Fitting a minibinder to a helix-turn-helix regulator

An arginine sits on a loop at the edge of this site, offering a positive charge at its tip and a long stem for other side chains to lean on. Beside it lies a patch of leucines and aromatic rings. The protein is a helix-turn-helix transcriptional regulator from Nitrobacteraceae, possibly just one domain of it, and its partner here is a 68-residue minibinder. Every structure and outcome below is a computed prediction, and none comes from an experiment.

Target sequence: METLDSPESVRAAFSGPMVKTGRPTARPQRVEAIPGQTGRLKALRAAYGYTEAAAFARFLDIPVQTYNPFENGARLSLPVALQIVRRIPGMTLDYLYFGKPDGLPLDVARRLGLLDPPGKRSS

Starting binder: SLAEAARLLRIKNPVTDKFDAEFDRLAEERKKAGGEDREVTLQRMRALLRDFAAFSDFMDRQIAEAAQ

Computed backbone of the complex, before any changes:
Amino acid sequence: METLDSPESVRAAFSGPMVKTGRPTARPQRVEAIPGQTGRLKALRAAYGYTEAAAFARFLDIPVQTYNPFENGARLSLPVALQIVRRIPGMTLDYLYFGKPDGLPLDVARRLGLLDPPGKRSS
Amino acid sequence: SLAEAARLLRIKNPVTDKFDAEFDRLAEERKKAGGEDREVTLQRMRALLRDFAAFSDFMDRQIAEAAQ
């Protein structure tokens, strides 16, 4: 069903010019590569009981050295973002990259503190 | 094992590097864009994310098929 289309259907993104170095570089003490990314990651792991990044990395089954830069300003890589989505039921790439809560299940949004009563706005 | 090989290929391969590089390029483009161009670039970033997820699923199926 979804067997053959994936690599070929991305050619518009692939056939465009490639950045020469292509890799995100960890950048100390700079504006975040993705606005709000580090706060969302920290809030997400805290909501799931992981007060330290190393415990969360272990939960994700990835090395802490691979994960830590994403809490320190480096752009969250697509493979790690997808791993987070796979390991946390209901998590979405839209939330991780863009802060959009709209696709999150109610229980996930509540855990993250994203539900407001009607008529109240604070965020 | 074949399951471990599949995980390694998902995490590290040249196609995922190209997805990441294109996502970076679009993210930088979005920061410089204004008005309608910002929204167009956002929609391209979302499309790239969908394509990556589909590619990852496709690779998982191909690896599983080869294991049999």

The binder begins with two helices against the target. From the first, Asp20 and Asp24 form salt bridges with that loop arginine, the target's Arg75. From the second, Leu42, Met45, Leu49 and Phe52 cover a nonpolar surface that includes the target's Leu78, Leu82, Leu93, Tyr97 and Phe98. Around it, binder Arg46 pairs with target Asp94, and binder Asp57 and Asp60 pair with target Arg86. Each mutant is made from the running best and compared with it. Replacements always refer to the binder.

We begin with Ala53→Val, and computed binding goes up. The alanine, on the second helix, only grazes the target's Leu82, while valine lightly touches Leu93 as well. A little more hydrocarbon plausibly suits a spot between leucines. The binder also shifts, bringing its Lys31 against the target's Ala33, so the benefit may not be entirely local. This mutant becomes the running best.

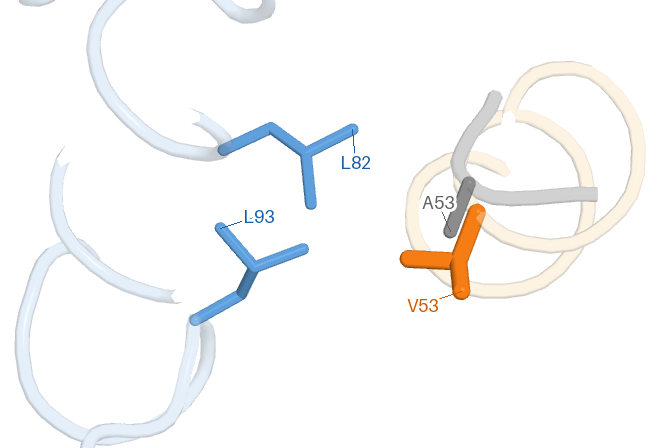
Ala53→Val beside the target's Leu82 and Leu93, with the old side chain in gray, the new one in orange and target residues in blue. These views use one predicted model apiece and draw its polar contacts as dashes; some don't hold up in repeat predictions, and the text doesn't count them.

With Val53→Gln, the predicted effect is negative. Glutamine rests against the target's Leu93 but gives up the light touch on Leu82. It also brings a polar amide among leucine side chains, which cannot hydrogen-bond to it, and that may be the cost. Valine stays.

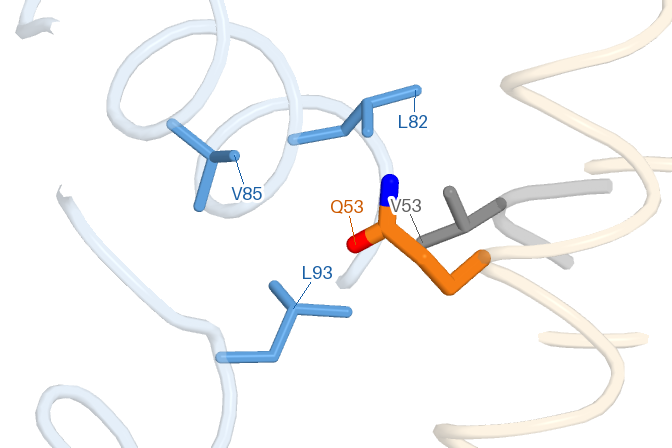
Val53→Gln with the target's Leu82, Val85 and Leu93.

Thr16→Asn/Phe23→Leu changes the first helix, and computed binding rises. Asparagine lies against the target's Pro79 as threonine did, and leucine keeps the ring's partners, Arg75, Leu78 and Tyr97. The pose moves, and binder Asp24 stops leaning on Arg75 while keeping its salt bridge. These contacts offer no clear explanation, and the gain cannot be assigned to either replacement. Both go into the running best.

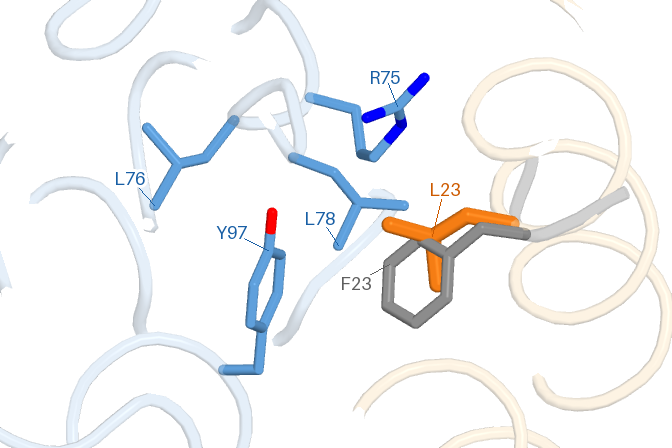
Phe23→Leu with the target's Arg75, Leu76, Leu78 and Tyr97, the old binder overlaid on the new pose.

Arg46→Glu sends computed binding sharply down. The arginine, on the second helix, forms a salt bridge with the target's Asp94 and lies against Phe98. With glutamate there, the binder has no reliably predicted position. Putting a negative charge where it would face an aspartate probably turns attraction into repulsion.

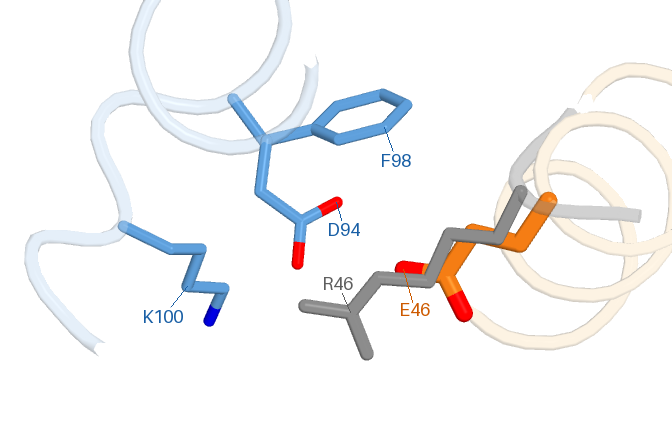
Arg46→Glu near the target's Asp94, Phe98 and Lys100, with the mutant placed in the earlier design's pose.

For Asp24→Glu/Arg46→Lys, the predicted effect is strongly negative. Both replacements preserve charge, yet no dependable complex emerges. The original residues form salt bridges with the target's Arg75 and Asp94, respectively. Glutamate reaches farther than aspartate, and lysine lacks arginine's flat, hydrogen-bonding tip, so either could upset a pairing. This mutant cannot tell us which does.

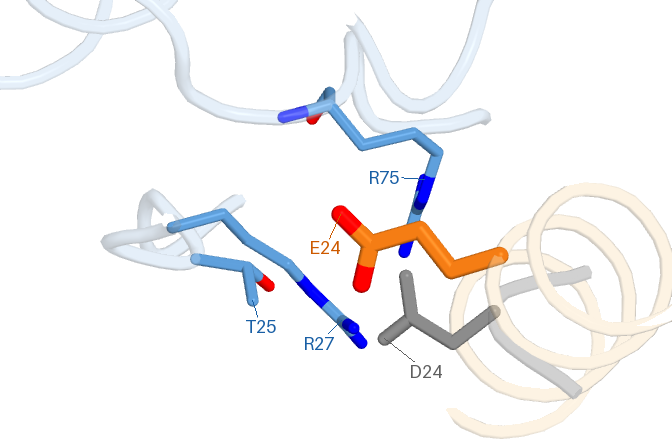
Asp24→Glu near the target's Thr25, Arg27 and Arg75, with the mutant set into the earlier pose.

Computed binding falls a long way with Phe19→Ile. In the running best, this first-helix ring packs against the target's Phe14. Isoleucine meets Leu78 instead, and the binder moves: its Asp24 leans on Arg75 again, while its Asn16 leaves Pro79. Isoleucine is also nonpolar, so the loss suggests that the size or flat shape of the ring matters.

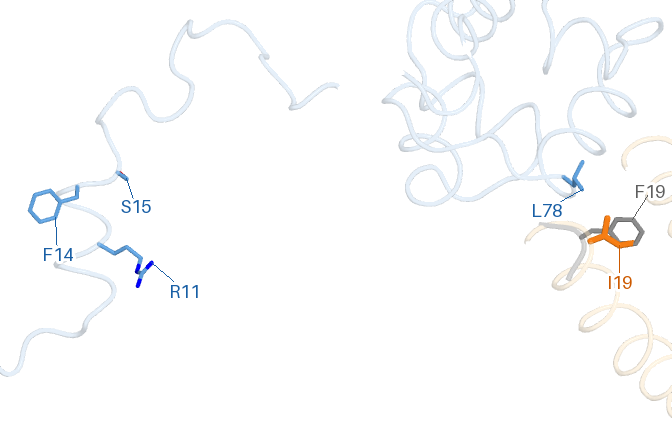
Phe19→Ile among the target's Arg11, Phe14, Ser15 and Leu78.

Asp51→Glu/Phe52→Gln, on the second helix, has a large negative effect on predicted binding. Asp51 has no lasting contact with the target, whereas Phe52 sits against its Leu78, Pro79 and Leu82. The mutant cannot be placed with confidence. Trading a well-packed ring for a polar amide is the likelier cause, though the two replacements are not tested separately.

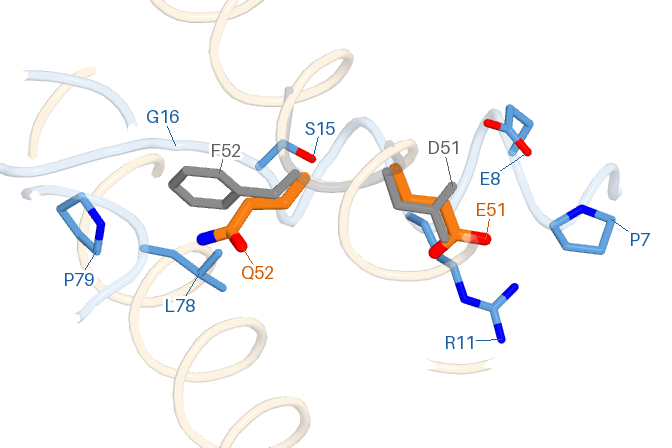
Asp51→Glu/Phe52→Gln superimposed on the earlier pose, with target residues including Arg11, Ser15, Leu78 and Pro79.

With Arg46→Ile, computed binding drops steeply. The model again finds no convincing arrangement. Isoleucine could in principle pack on the target's Phe98, but it has nothing to offer Asp94. Since a neutral residue fares badly here too, repulsion is unlikely to be the whole story for glutamate. Losing arginine's salt bridge and reach could account for both results.

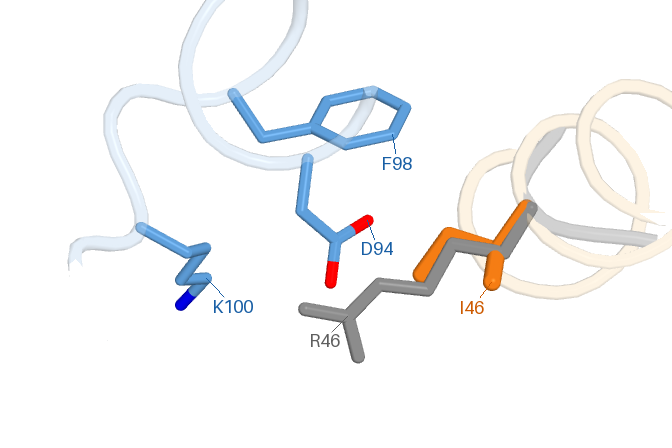
Arg46→Ile modelled in the earlier pose, next to the target's Asp94, Phe98 and Lys100.

The predicted effect of Asn16→Asp is heavily negative. The two side chains are nearly the same shape, and both rest on the target's Pro79, although the pose shifts. The contacts do not explain so large a change. One possibility is that a full charge is costly to shield from water against a proline ring.

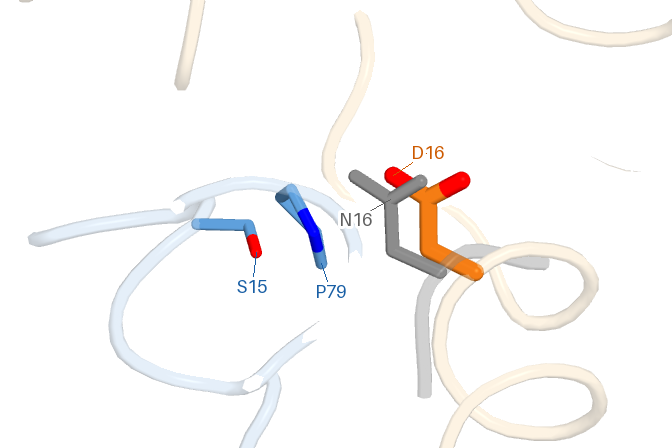
Asn16→Asp by the target's Ser15 and Pro79, with the old binder aligned to the new pose.

Asp24→Gln takes computed binding far below that of the running best. Aspartate's salt bridge to the target's Arg75 is not available to a neutral amide, and the mutant's placement is too uncertain to interpret. Glutamine changes both charge and length, so either could be responsible.

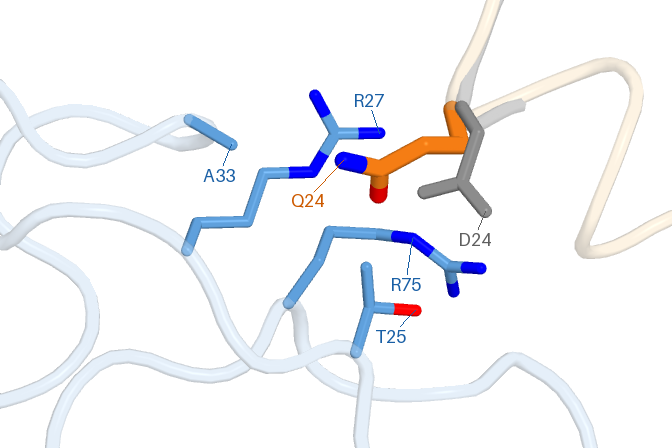
Asp24→Gln laid over the earlier pose, with the target's Thr25, Arg27, Ala33 and Arg75.

After Phe19→Glu, computed binding is much lower. The packing on the target's Phe14 disappears, and glutamate only brushes Leu78. In the shifted pose, binder Ser56 gains a hydrogen bond to the target's Arg86, but binder Arg10 comes close to that same positive charge. Isoleucine and glutamate differ greatly in chemistry and both lose Phe14, which points to the missing ring as the shared problem.

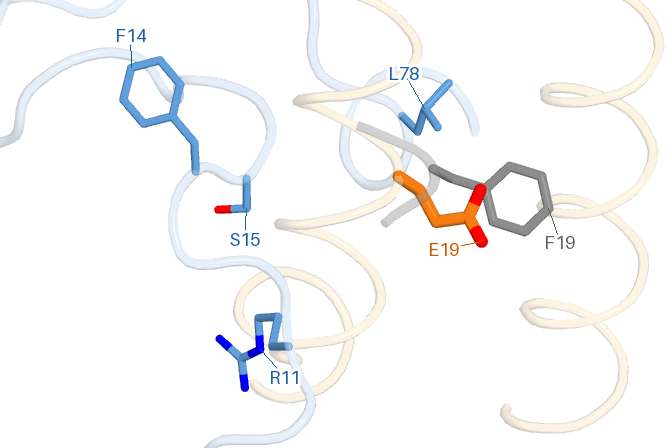
Phe19→Glu with the target's Arg11, Phe14, Ser15 and Leu78.

Asp20→Glu has a positive effect on predicted binding. The aspartate, on the first helix, makes a salt bridge and a backbone hydrogen bond with the target's Arg75, packs on Arg75 and Ser77, and hydrogen-bonds to the backbone of Leu78. Glutamate keeps those polar links, and its packing now falls on Ser77 and Leu78. The extra methylene seems to let it settle along the loop without sacrificing the charge pair. Binder Asn16 loses touch with Pro79 as the pose adjusts. Glu20 joins the running best.

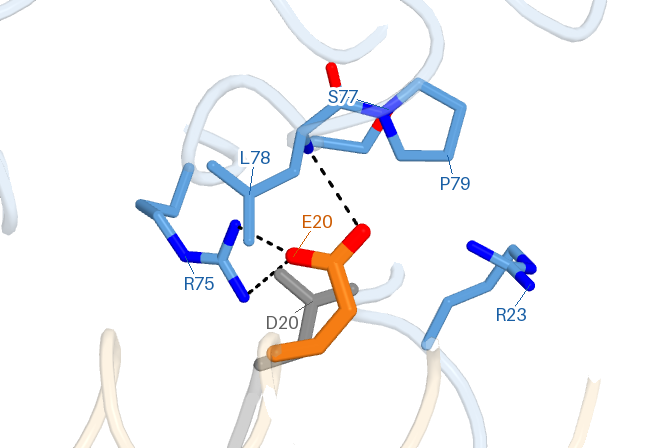
Asp20→Glu alongside the target's Arg23, Arg75, Ser77, Leu78 and Pro79.

Ala21→Ser leaves computed binding essentially unchanged. Although it is next door to Glu20, neither side chain makes a persistent contact with the target, so the added hydroxyl presumably has little to do. The running best keeps alanine.

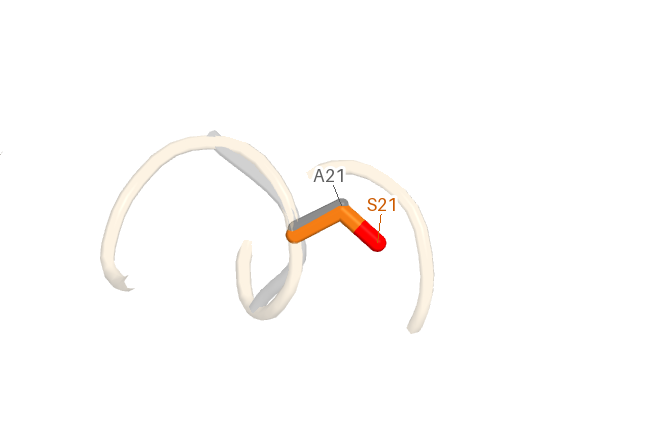
Ala21→Ser with the old binder overlaid on the new pose and no target residue near enough to draw.

Computed binding goes down with Asp60→Trp. Toward the end of the second helix, the aspartate forms a salt bridge with the target's Arg86. Tryptophan can stack on an arginine, but here it makes only glancing contact. The binder shifts, and its Asp57 loses its own bridge to Arg86. This edge of the site appears to prefer negative charge to aromatic bulk.

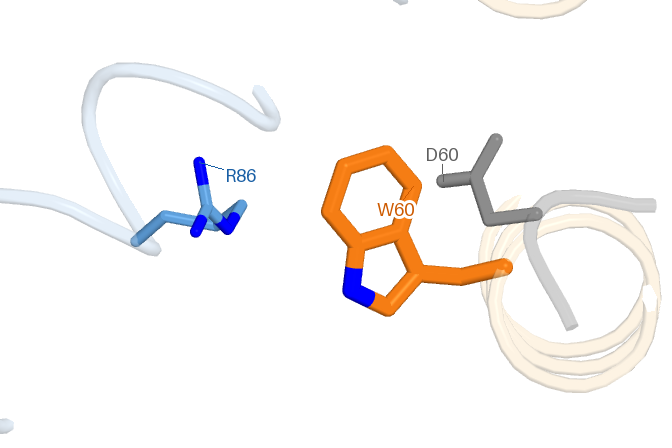
Asp60→Trp and the target's Arg86.

Asp24→Glu, this time alone, has a strongly negative predicted effect. Where aspartate paired with the target's Arg75, the longer acid yields no trustworthy pose. This replacement could therefore have been enough to sink the earlier mutant that included Lys46, though the running best has changed since. Glutamate and glutamine both add length at position 24, suggesting a tight spacing requirement. The same lengthening helps at position 20, just a helical turn away.

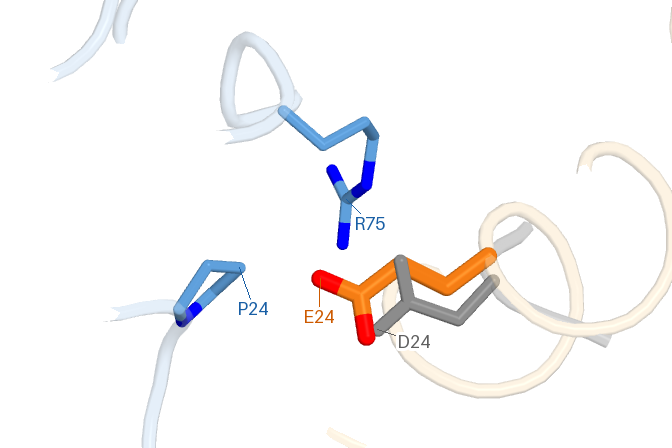
Asp24→Glu transferred onto the earlier pose, near the target's Pro24 and Arg75.

With Gln62→Glu, computed binding declines dramatically. The glutamine, late in the second helix, has no regular partner on the target, yet the mutant has no well-defined predicted complex. The contacts leave this unexplained.

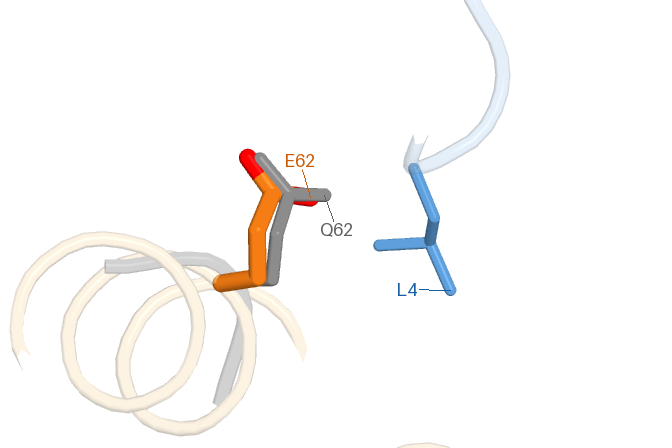
Gln62→Glu shown in the earlier pose with the target's Leu4.

For Leu8→Val/Leu23→Phe, the predicted effect is negative. Position 8 makes no consistent target contact in either form. The restored phenylalanine keeps leucine's partners, the target's Arg75, Leu78 and Tyr97, and reaches Ile34 too as the pose shifts. The extra contact does not translate into a better design. A preference for leucine at 23 would fit both this result and the earlier gain, but that position never changes alone.

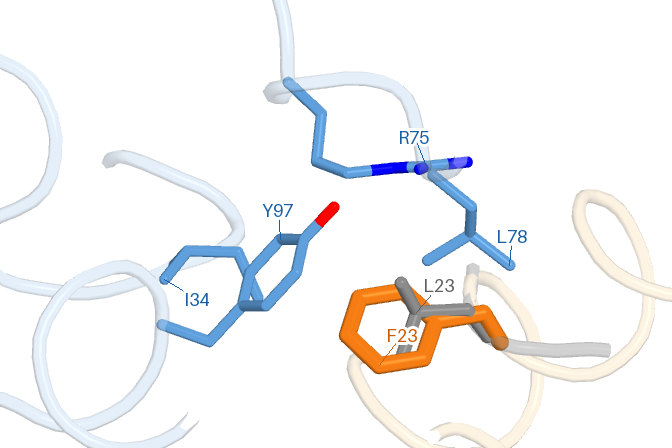
Leu23→Phe with the target's Ile34, Arg75, Leu78 and Tyr97, the old binder superimposed on the new pose.

The best design overall carries Thr16→Asn/Asp20→Glu/Phe23→Leu/Ala53→Val. Its computed binding is far above that of the starting binder, and its interface is predicted with confidence.

Final binder: SLAEAARLLRIKNPVNDKFEAELDRLAEERKKAGGEDREVTLQRMRALLRDFVAFSDFMDRQIAEAAQ

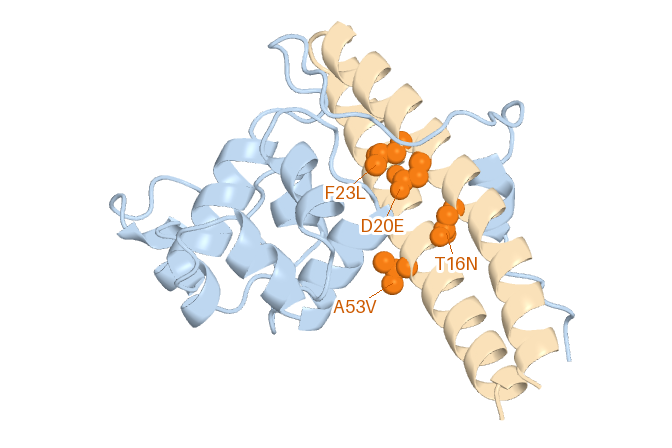
The final complex, with the target in pale blue, the binder in pale orange and the side chains that differ from the start as orange spheres.

For this target, the predictions favor a nonpolar center bordered by carefully placed charges. In the center, binder Leu23, Leu49 and Phe52 cover the surface formed by the target's Leu78, Pro79, Leu82, Leu93 and Tyr97, while binder Leu42 and Met45 join Leu49 on Phe98. Valine is preferred at binder position 53 over alanine or glutamine. Phenylalanine is preferred at 19, even though it is not among the steady contacts of the final model.

At the border, the target's Arg75 is best served by a long acid at binder position 20 and a short one at 24. Its Asp94 and Phe98 call for arginine at 46, and its Arg86 for aspartates at 57 and 60. The predictions argue against polar side chains in the nonpolar center, new negative charges at 16, 19 or 62, and tryptophan at 60. Above all, they discourage lengthening Asp24 or giving up Arg46.